# Reshaping a helical minibinder against a sulfite reductase

The target was a gammaproteobacterial protein annotated as a sulfite reductase, possibly a single domain of it. Its site was made mostly of loops, with a few helical residues alongside, and offered nonpolar side chains and exposed backbone groups.

Target sequence: MKKLVYMAAAVALGLSGNALAQDAEAVYAKACGVCHDMGVAGAPKKGDAAAWEPRLAKGMDTLVLSVKQGLNAMPPGGMCTDCSDDDLKATIEYMSKAK

The starting binder was a 94-residue helical design: SSPFVVKARPMVSFLRYDLSWFYRARAAGTMSRKRLRLHLLAMRELREIFRPLVRKARKAKLSKADREEMERLIEEAEKLLEEAIKAMEEALHQ

This is the structural model for those sequences.
């Protein structure tokens, strides 16, 4: 008797790329810029690579969790109530890039 | 939108959100005194940032609609800042 073996088609489907993150610049402007533009209460400023380096060293998943739980003066979610993890990752990448 | 409105709308949204969260965190017992001090510092710094923004905005030439929105945002932001600072100061003294 012969058995047909179904290959895992996860690679062929490539479906993970269809769920796009929100525009990181728009999320930043509505939810993050109030504090991260000026470094309010010690927030690392957008574009300040030196301030972002030690935070990025903790790992992106750790940073996303900190935003979701809130940290110091940052309220939970950074006030973005409809942000996915990918939205938060993209926004952290946007604000942590060096000028 | 005017340069003032571009900055003021997100600030009002932040103040509403943060104050609402402050009350919930207080009721749940999940706000440390360290976080409370940092939130109060943030509110005071935002108030200082807002003052020159208001002065500049009131000098700008704006359409009637933009001036009405500007004044609404100023009033709401000042009210929210006053409430937040007062409530957080009181919480620190409890």
């Amino acid at each position: 008797m012969k058995k047909l073996v179904y290959m895992a088609a996860a690679v062929a489907l490539g479906l993970s790329g269809n769920a796009l993150a929100q525009d990181a610049e728009a999320v930043y402007a509505k939810a993050c810029g109030v504090c991260h533009d000026m470094g309010v209460a010690g927030a690392p400023k957008k574009g300040d690579a030196a301030a972002w380096e030690p935070r990025l060293a903790k790992g992106m998943d750790t940073l996303v969790l900190s935003v979701k739980q809130g940290l110091n003066a940052m309220p939970p979610g950074g006030m973005c109530t409809d942000c996915s993890d990918d939205d938060l990752k993209a926004t952290i990448e946007y604000m942590s890039k060096a000028k | 939108s005017s340069p003032f409105v571009v900055k003021a709308r997100p600030m009002v949204s932040f103040l509403r959100y943060d104050l609402s969260w402050f009350y919930r965190a207080r009721a749940a017992g999940t706000m440390s005194r360290k976080r409370l001090r940092l939130h109060l510092l943030a509110m005071r710094e935002l108030r200082e940032i807002f003052r020159p923004l208001v002065r500049k905005a009131r000098k700008a030439k704006l359409s009637k609609a933009d001036r009405e929105e500007m004044e609404r945002l100023i009033e709401e932001a000042e009210k929210l800042l006053e409430e937040a600072i007062k409530a957080m100061e009181e919480a620190l003294h409890q």

Binder helices 1 and 2 faced two stretches of the target, roughly V34–A41 and N72–T81. All structures, and all verdicts on whether binding rose, fell or held, came from computation rather than measurement. Each step made one or more replacements in the parent, the best design up to that point. Replacements always refer to the binder.

## Helix 1 and the target's N72–T81 stretch

Step 1 was F14Q. The phenylalanine had rested against the target's V34, P75 and M79. With F14Q in place, predicted binding fell sharply, and no reliable pose emerged. Those three side chains form a greasy patch, which a polar amide was probably ill suited to cover.

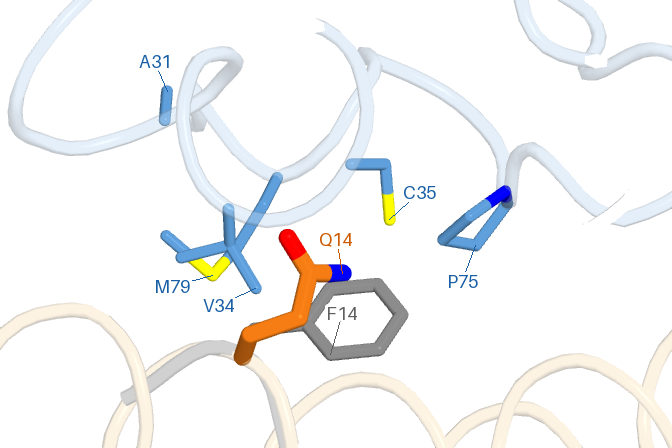
F14Q beside the target's V34, P75 and M79, with the old side chain in gray, the new one in orange and target residues in blue. Dashes in these pictures mark polar contacts in a single prediction; the discussion ignores those that don't recur across predictions.

Step 2 combined K7A, S13A, L38A and H39L. K7 and S13 had only grazed the target's D37 and M79, respectively. L38 had packed against the target's N72 and A73, and H39 had hydrogen-bonded to the backbone of both. The variant's predicted affinity sank below the parent's. A38 kept both neighbors, and F14 and D18 picked up contacts, but L39 only leaned on the target's A73. Leucine's side chain cannot hydrogen-bond, a plausible cost, though it was not tested alone.

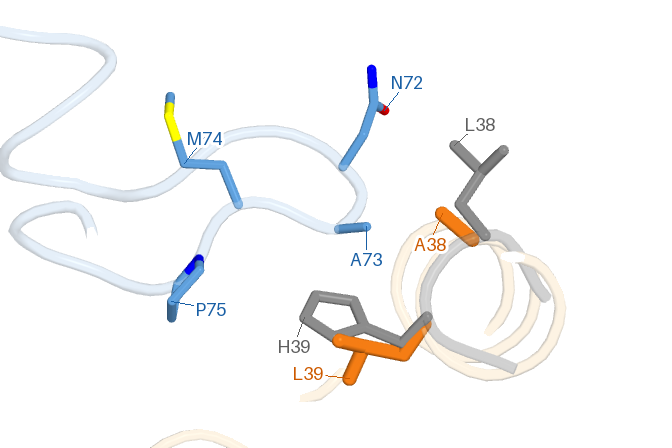
L38A and H39L beside the target's N72, A73, M74 and P75.

Step 3 paired F14V, on the target's V34/P75/M79 patch, with L41M, where leucine had touched the target's A41. With both applied, the modelled grip persisted about unchanged, and the parent was kept. V14 lost the target's P75 but still reached V34 and M79. M41 kept its contact, and binder P10 settled against the target's K30. In this pairing, a smaller nonpolar residue apparently served where glutamine had not.

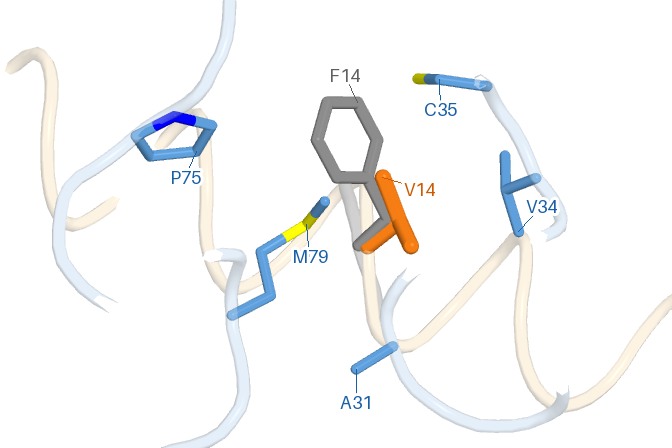
F14V beside the target's V34, P75 and M79.

Step 4 made P10Q, F14M, Y17F and R35I. P10 had brushed the target's A29, K30 and V34, near F14's patch. Y17 had packed on the target's P75, M79 and T81 and hydrogen-bonded to the P76 backbone, while R35 had bonded to the backbone of N72 and M74. Predicted binding fell steeply, leaving no trustworthy pose. Both Y17F and R35I removed hydrogen-bonding groups, but the blame could not be divided among the four changes.

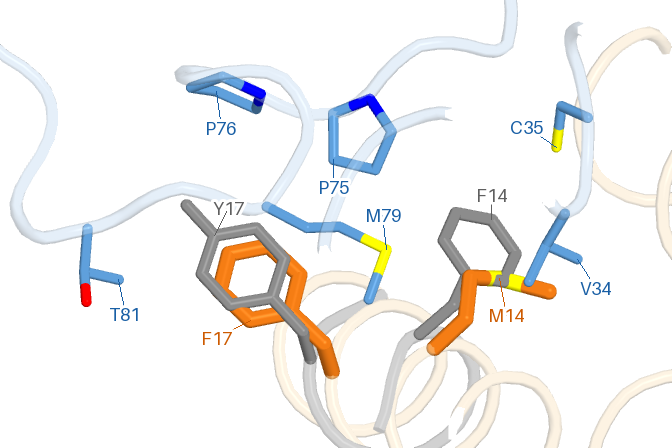
Y17F and F14M beside the target's V34, P75, P76, M79 and T81.

## Helix 2 and the two target stretches

Step 5 introduced P10H, L41Y, E45H and I49V. P10 had barely reached the target, L41 had packed on the target's A41, E45 had hydrogen-bonded to that residue's backbone, and I49 had rested on the target's M38. This variant's computed affinity dropped below the parent's. H10 gained a backbone bond to the target's A29, and H45 kept the one to A41. However, V49 no longer reached the target's M38, binder L38 lost the target's A73, and H39 lost its bond to N72. The new contacts seemingly did not repay those losses.

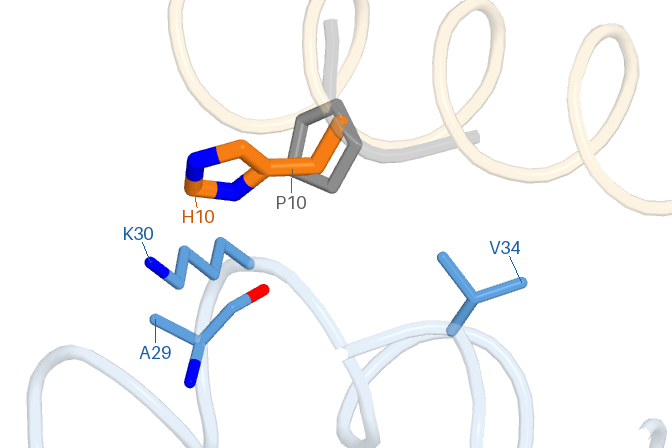
P10H beside the target's A29, K30 and V34.

Step 6 was R35E alone. The arginine had lain against the target's N72 and bonded to the backbone of N72 and M74. When R35E was applied, the predicted interaction weakened greatly, and the binder could not be placed with confidence. Arginine can donate hydrogen bonds to backbone carbonyls. Glutamate is shorter, cannot donate them and would probably be repelled by those oxygens.

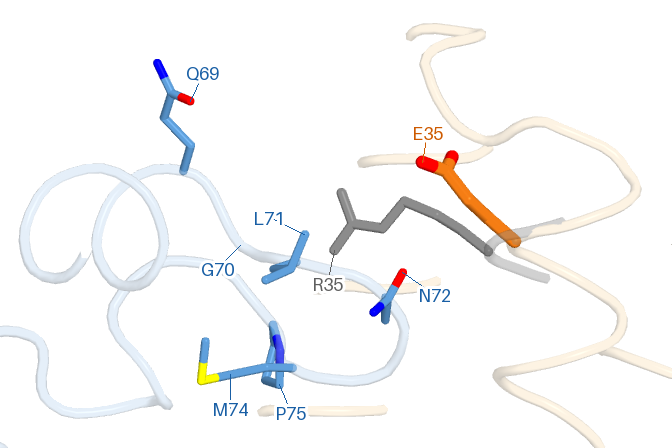
R35E, laid onto the parent's pose, beside the target's L71, N72 and M74.

Step 7 was L46F, at a leucine packed against the target's V34 and V40. With phenylalanine there, modelled binding fell a long way. The ring kept both valines and added the target's C35, yet on helix 1, W21 lost the target's P75. The extra bulk may have shifted how the binder sat, so a local gain came with a distant loss.

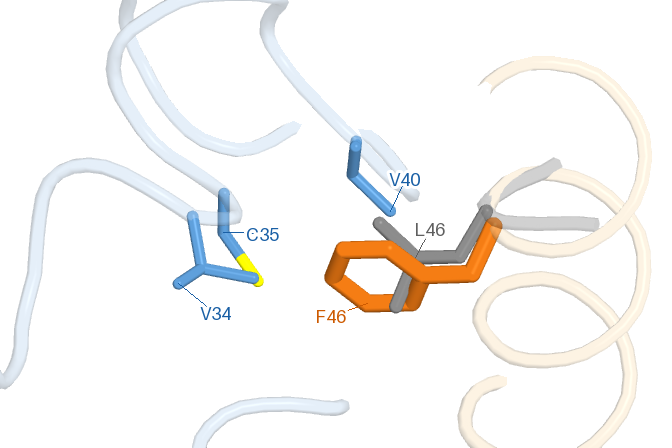
L46F beside the target's V34, C35 and V40.

Step 8 combined Y17K, W21M, R35A and L38I. The two aromatics had covered the target's P75 and P76 region, while R35 and L38 had held the loop around its N72. Expected affinity sank far below the parent's, with no dependable pose. Aromatic rings pack well against proline, and removing both along with the arginine probably stripped away too much, though no single replacement could be blamed.

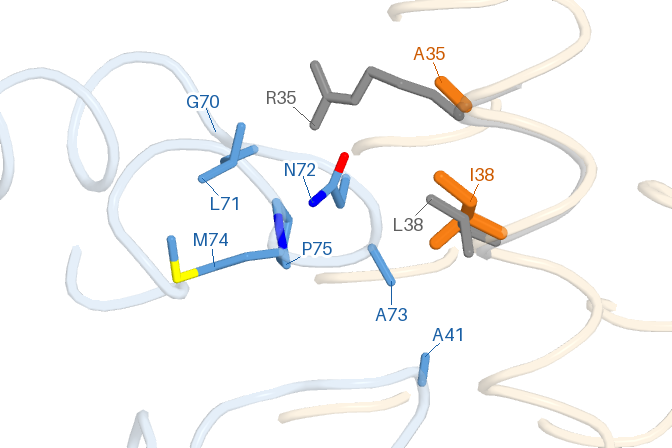
R35A and L38I, laid onto the parent's pose, beside the target's N72, A73 and M74.

Step 9 made P10E, Y17H, L38G and E45Y. P10 had sat at the rim, Y17 on the target's P75, M79 and T81, L38 on its N72 and A73, and E45 at its A41 backbone. Together, these were predicted to weaken binding severely, and the pose became uncertain. Histidine lacks tyrosine's reach, and glycine both removes packing and destabilizes helices, so several causes were possible.

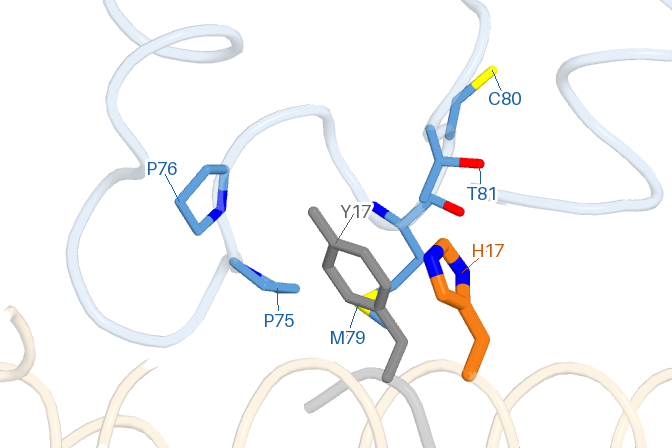
Y17H beside the target's P75, P76, M79 and T81.

## Around the target's A41, N72 and P75

Step 10 was L38M, at the leucine that had touched the target's N72 and A73. With L38M in place, predicted binding rose, and this variant became the parent. The methionine kept both contacts and also reached the target's A41, although H39 gave up its backbone bond to A73. A longer, flexible side chain probably helped by bridging the two target stretches.

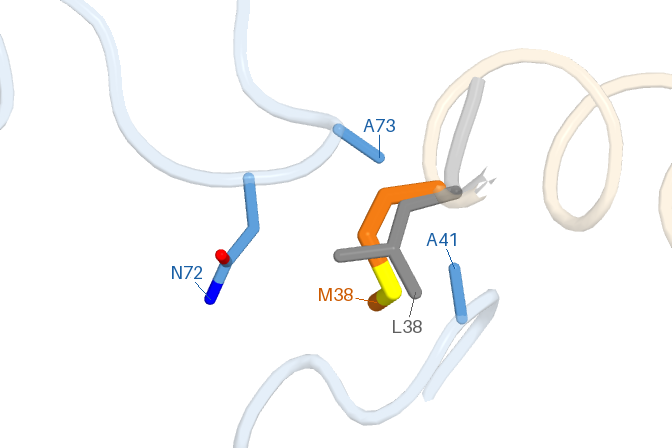
L38M beside the target's A41, N72 and A73.

Step 11 was E45K, at the glutamate bonded to the backbone of the target's A41. The variant's computed affinity sank far below the parent's, and no convincing pose remained. The glutamate had presumably accepted a hydrogen bond from a backbone NH, which lysine cannot do, and the charge was reversed as well.

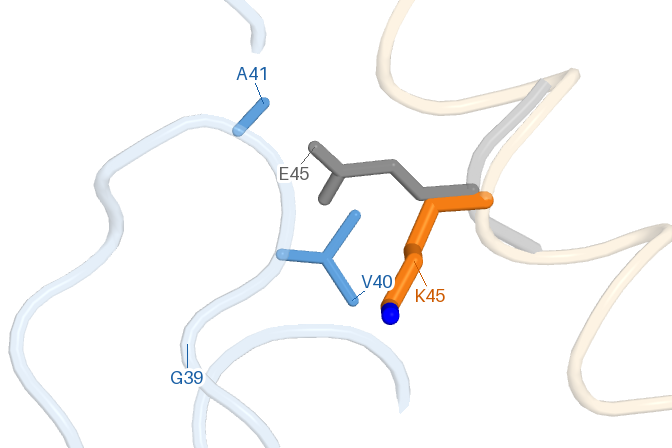
E45K beside the target's G39, V40 and A41.

Step 12 paired S13G with W21Y. S13 had skimmed the target's M79, and in this parent W21 packed only on the target's P76. When both were applied, the modelled interaction strengthened, and the pair was carried forward. G13 still only skimmed M79, while Y21 lay against both P75 and P76. The smaller ring may have fitted the prolines better, but its effect was not separated from the glycine's.

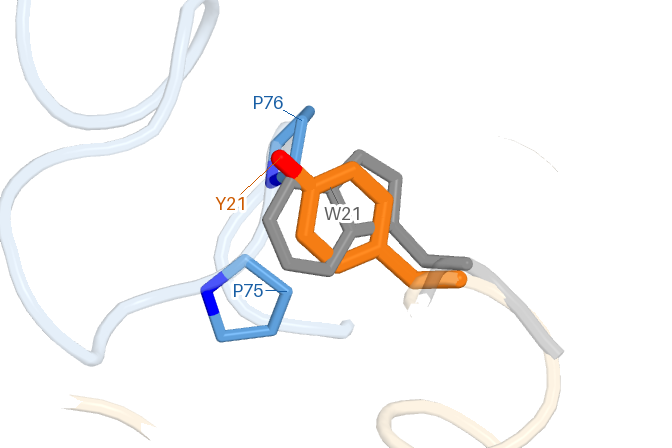
W21Y beside the target's P75 and P76.

Step 13 brought in K34H, F50A, A57S and E78R. K34 had barely met the target's N72, and the other three had no steady contact. With these in place, predicted binding rose, and all four passed into the new parent. H34 formed a hydrogen bond to the target's N72, and F14 gained the target's C35. The new bond was an appealing explanation, but the other replacements, still clear of the target, could have acted through the binder's fold.

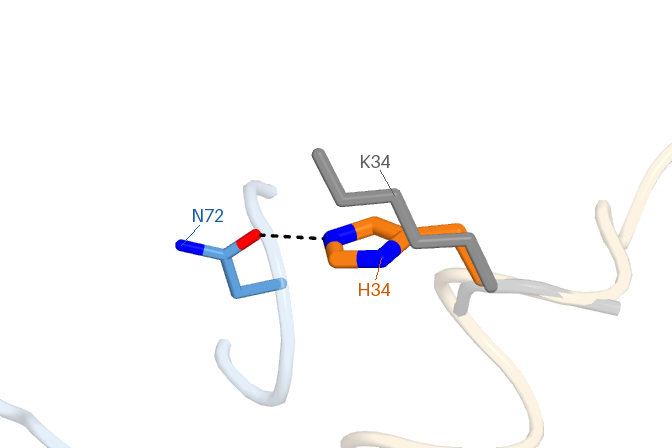
K34H beside the target's N72.

## Helix 2 and the outlying positions

Step 14 combined L41F and L46V, at leucines that had packed on the target's A41 and on its V34 and V40, respectively. Expected affinity sank far below the parent's. F41 kept its contact, but V46 hardly reached the valines, and both F14 and Y21 lost the target's P75. Taken with L46F, this suggested that position 46 needed leucine's size to seat helix 1, though L41F may have contributed.

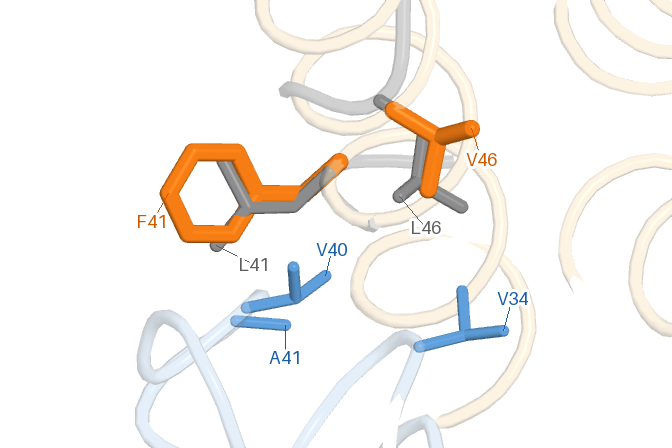
L46V and L41F beside the target's V34, V40 and A41.

Step 15 was F4P, at a helix 1 residue with no steady target contact. When it was applied, predicted binding weakened. The proline made no steady contact either, so contacts did not explain the result. It may have disturbed the start of the helix or the binder's internal packing.

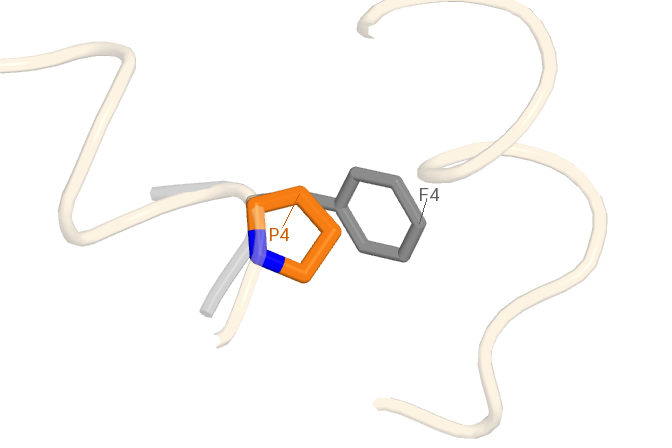
F4P, with no target residue close enough to be drawn.

Step 16 was E45N, again at the glutamate bonded to the target's A41 backbone. With asparagine there, computed binding fell, though less than with lysine. N45 kept the bond and added packing on the target's V40. The bond alone was apparently not enough, and glutamate's charge, length or greater comfort in a helix may have mattered too.

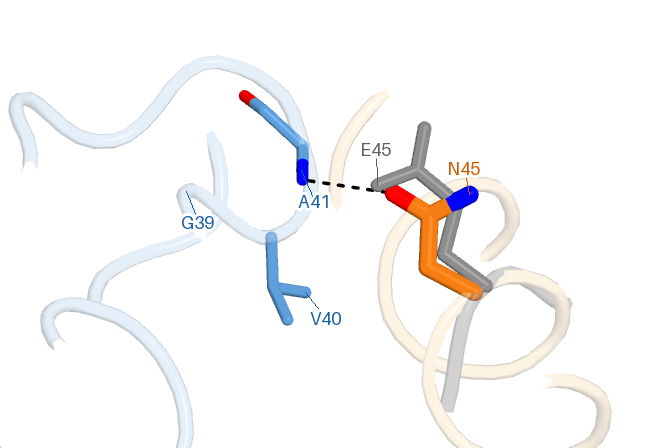
E45N beside the target's G39, V40 and A41.

Step 17 was K86E, on helix 3, where the lysine had no steady target contact. The variant's predicted affinity stayed about level with the parent's, so it was not adopted. The glutamate also stayed off the target, which probably explained why this charge reversal mattered little.

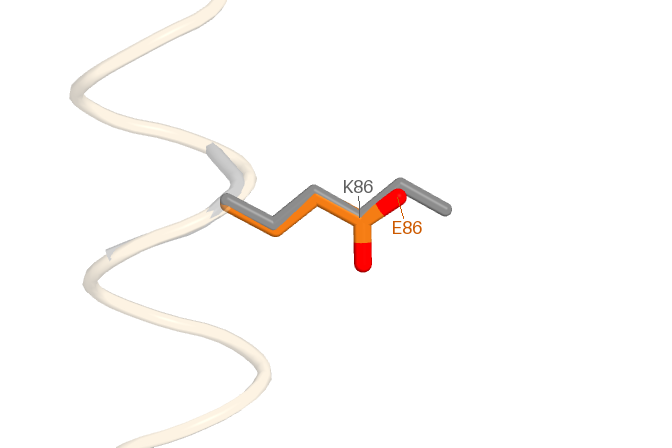
K86E, with no target residue close enough to be drawn.

## The complete interface

The best design came from step 13 and carried S13G, W21Y, K34H, L38M, F50A, A57S and E78R. It was predicted to bind far better than the starting design, with a confidently modelled interface.

Its sequence was: SSPFVVKARPMVGFLRYDLSYFYRARAAGTMSRHRLRMHLLAMRELREIARPLVRKSRKAKLSKADREEMERLIEEARKLLEEAIKAMEEALHQ

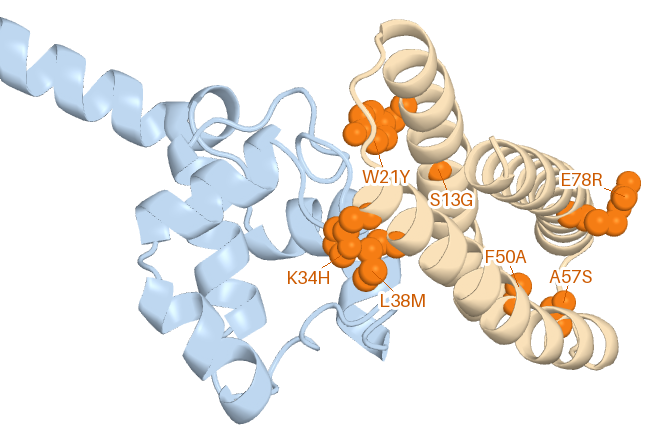
The whole final complex, with the target in pale blue, the binder in pale orange and the side chains that differ from the start as orange spheres.

## What the predictions favored

On binder helix 1, the predictions favored nonpolar cover for the target's V34, P75 and M79 at position 14, with phenylalanine retained and valine tolerated alongside L41M. The best design set Y17 and Y21 against the target's prolines, with Y17 also bonding to the backbone, although neither position was changed alone.

On helix 2, they favored arginine at 35 and glutamate at 45 as partners for the target's loop backbone, with H34 and H39 adding hydrogen bonds at the target's N72. They also favored a flexible methionine at 38 to span the target's A41, N72 and A73, and leucine at 46 against its V34 and V40. L41 and I49 completed the nonpolar face.

The changes to avoid, by these predictions, were a polar residue such as glutamine at 14, charge reversal at 35 or 45, proline at 4, and a bulkier or probably also a smaller residue at 46. Added contacts counted for little when they came with losses elsewhere in the interface.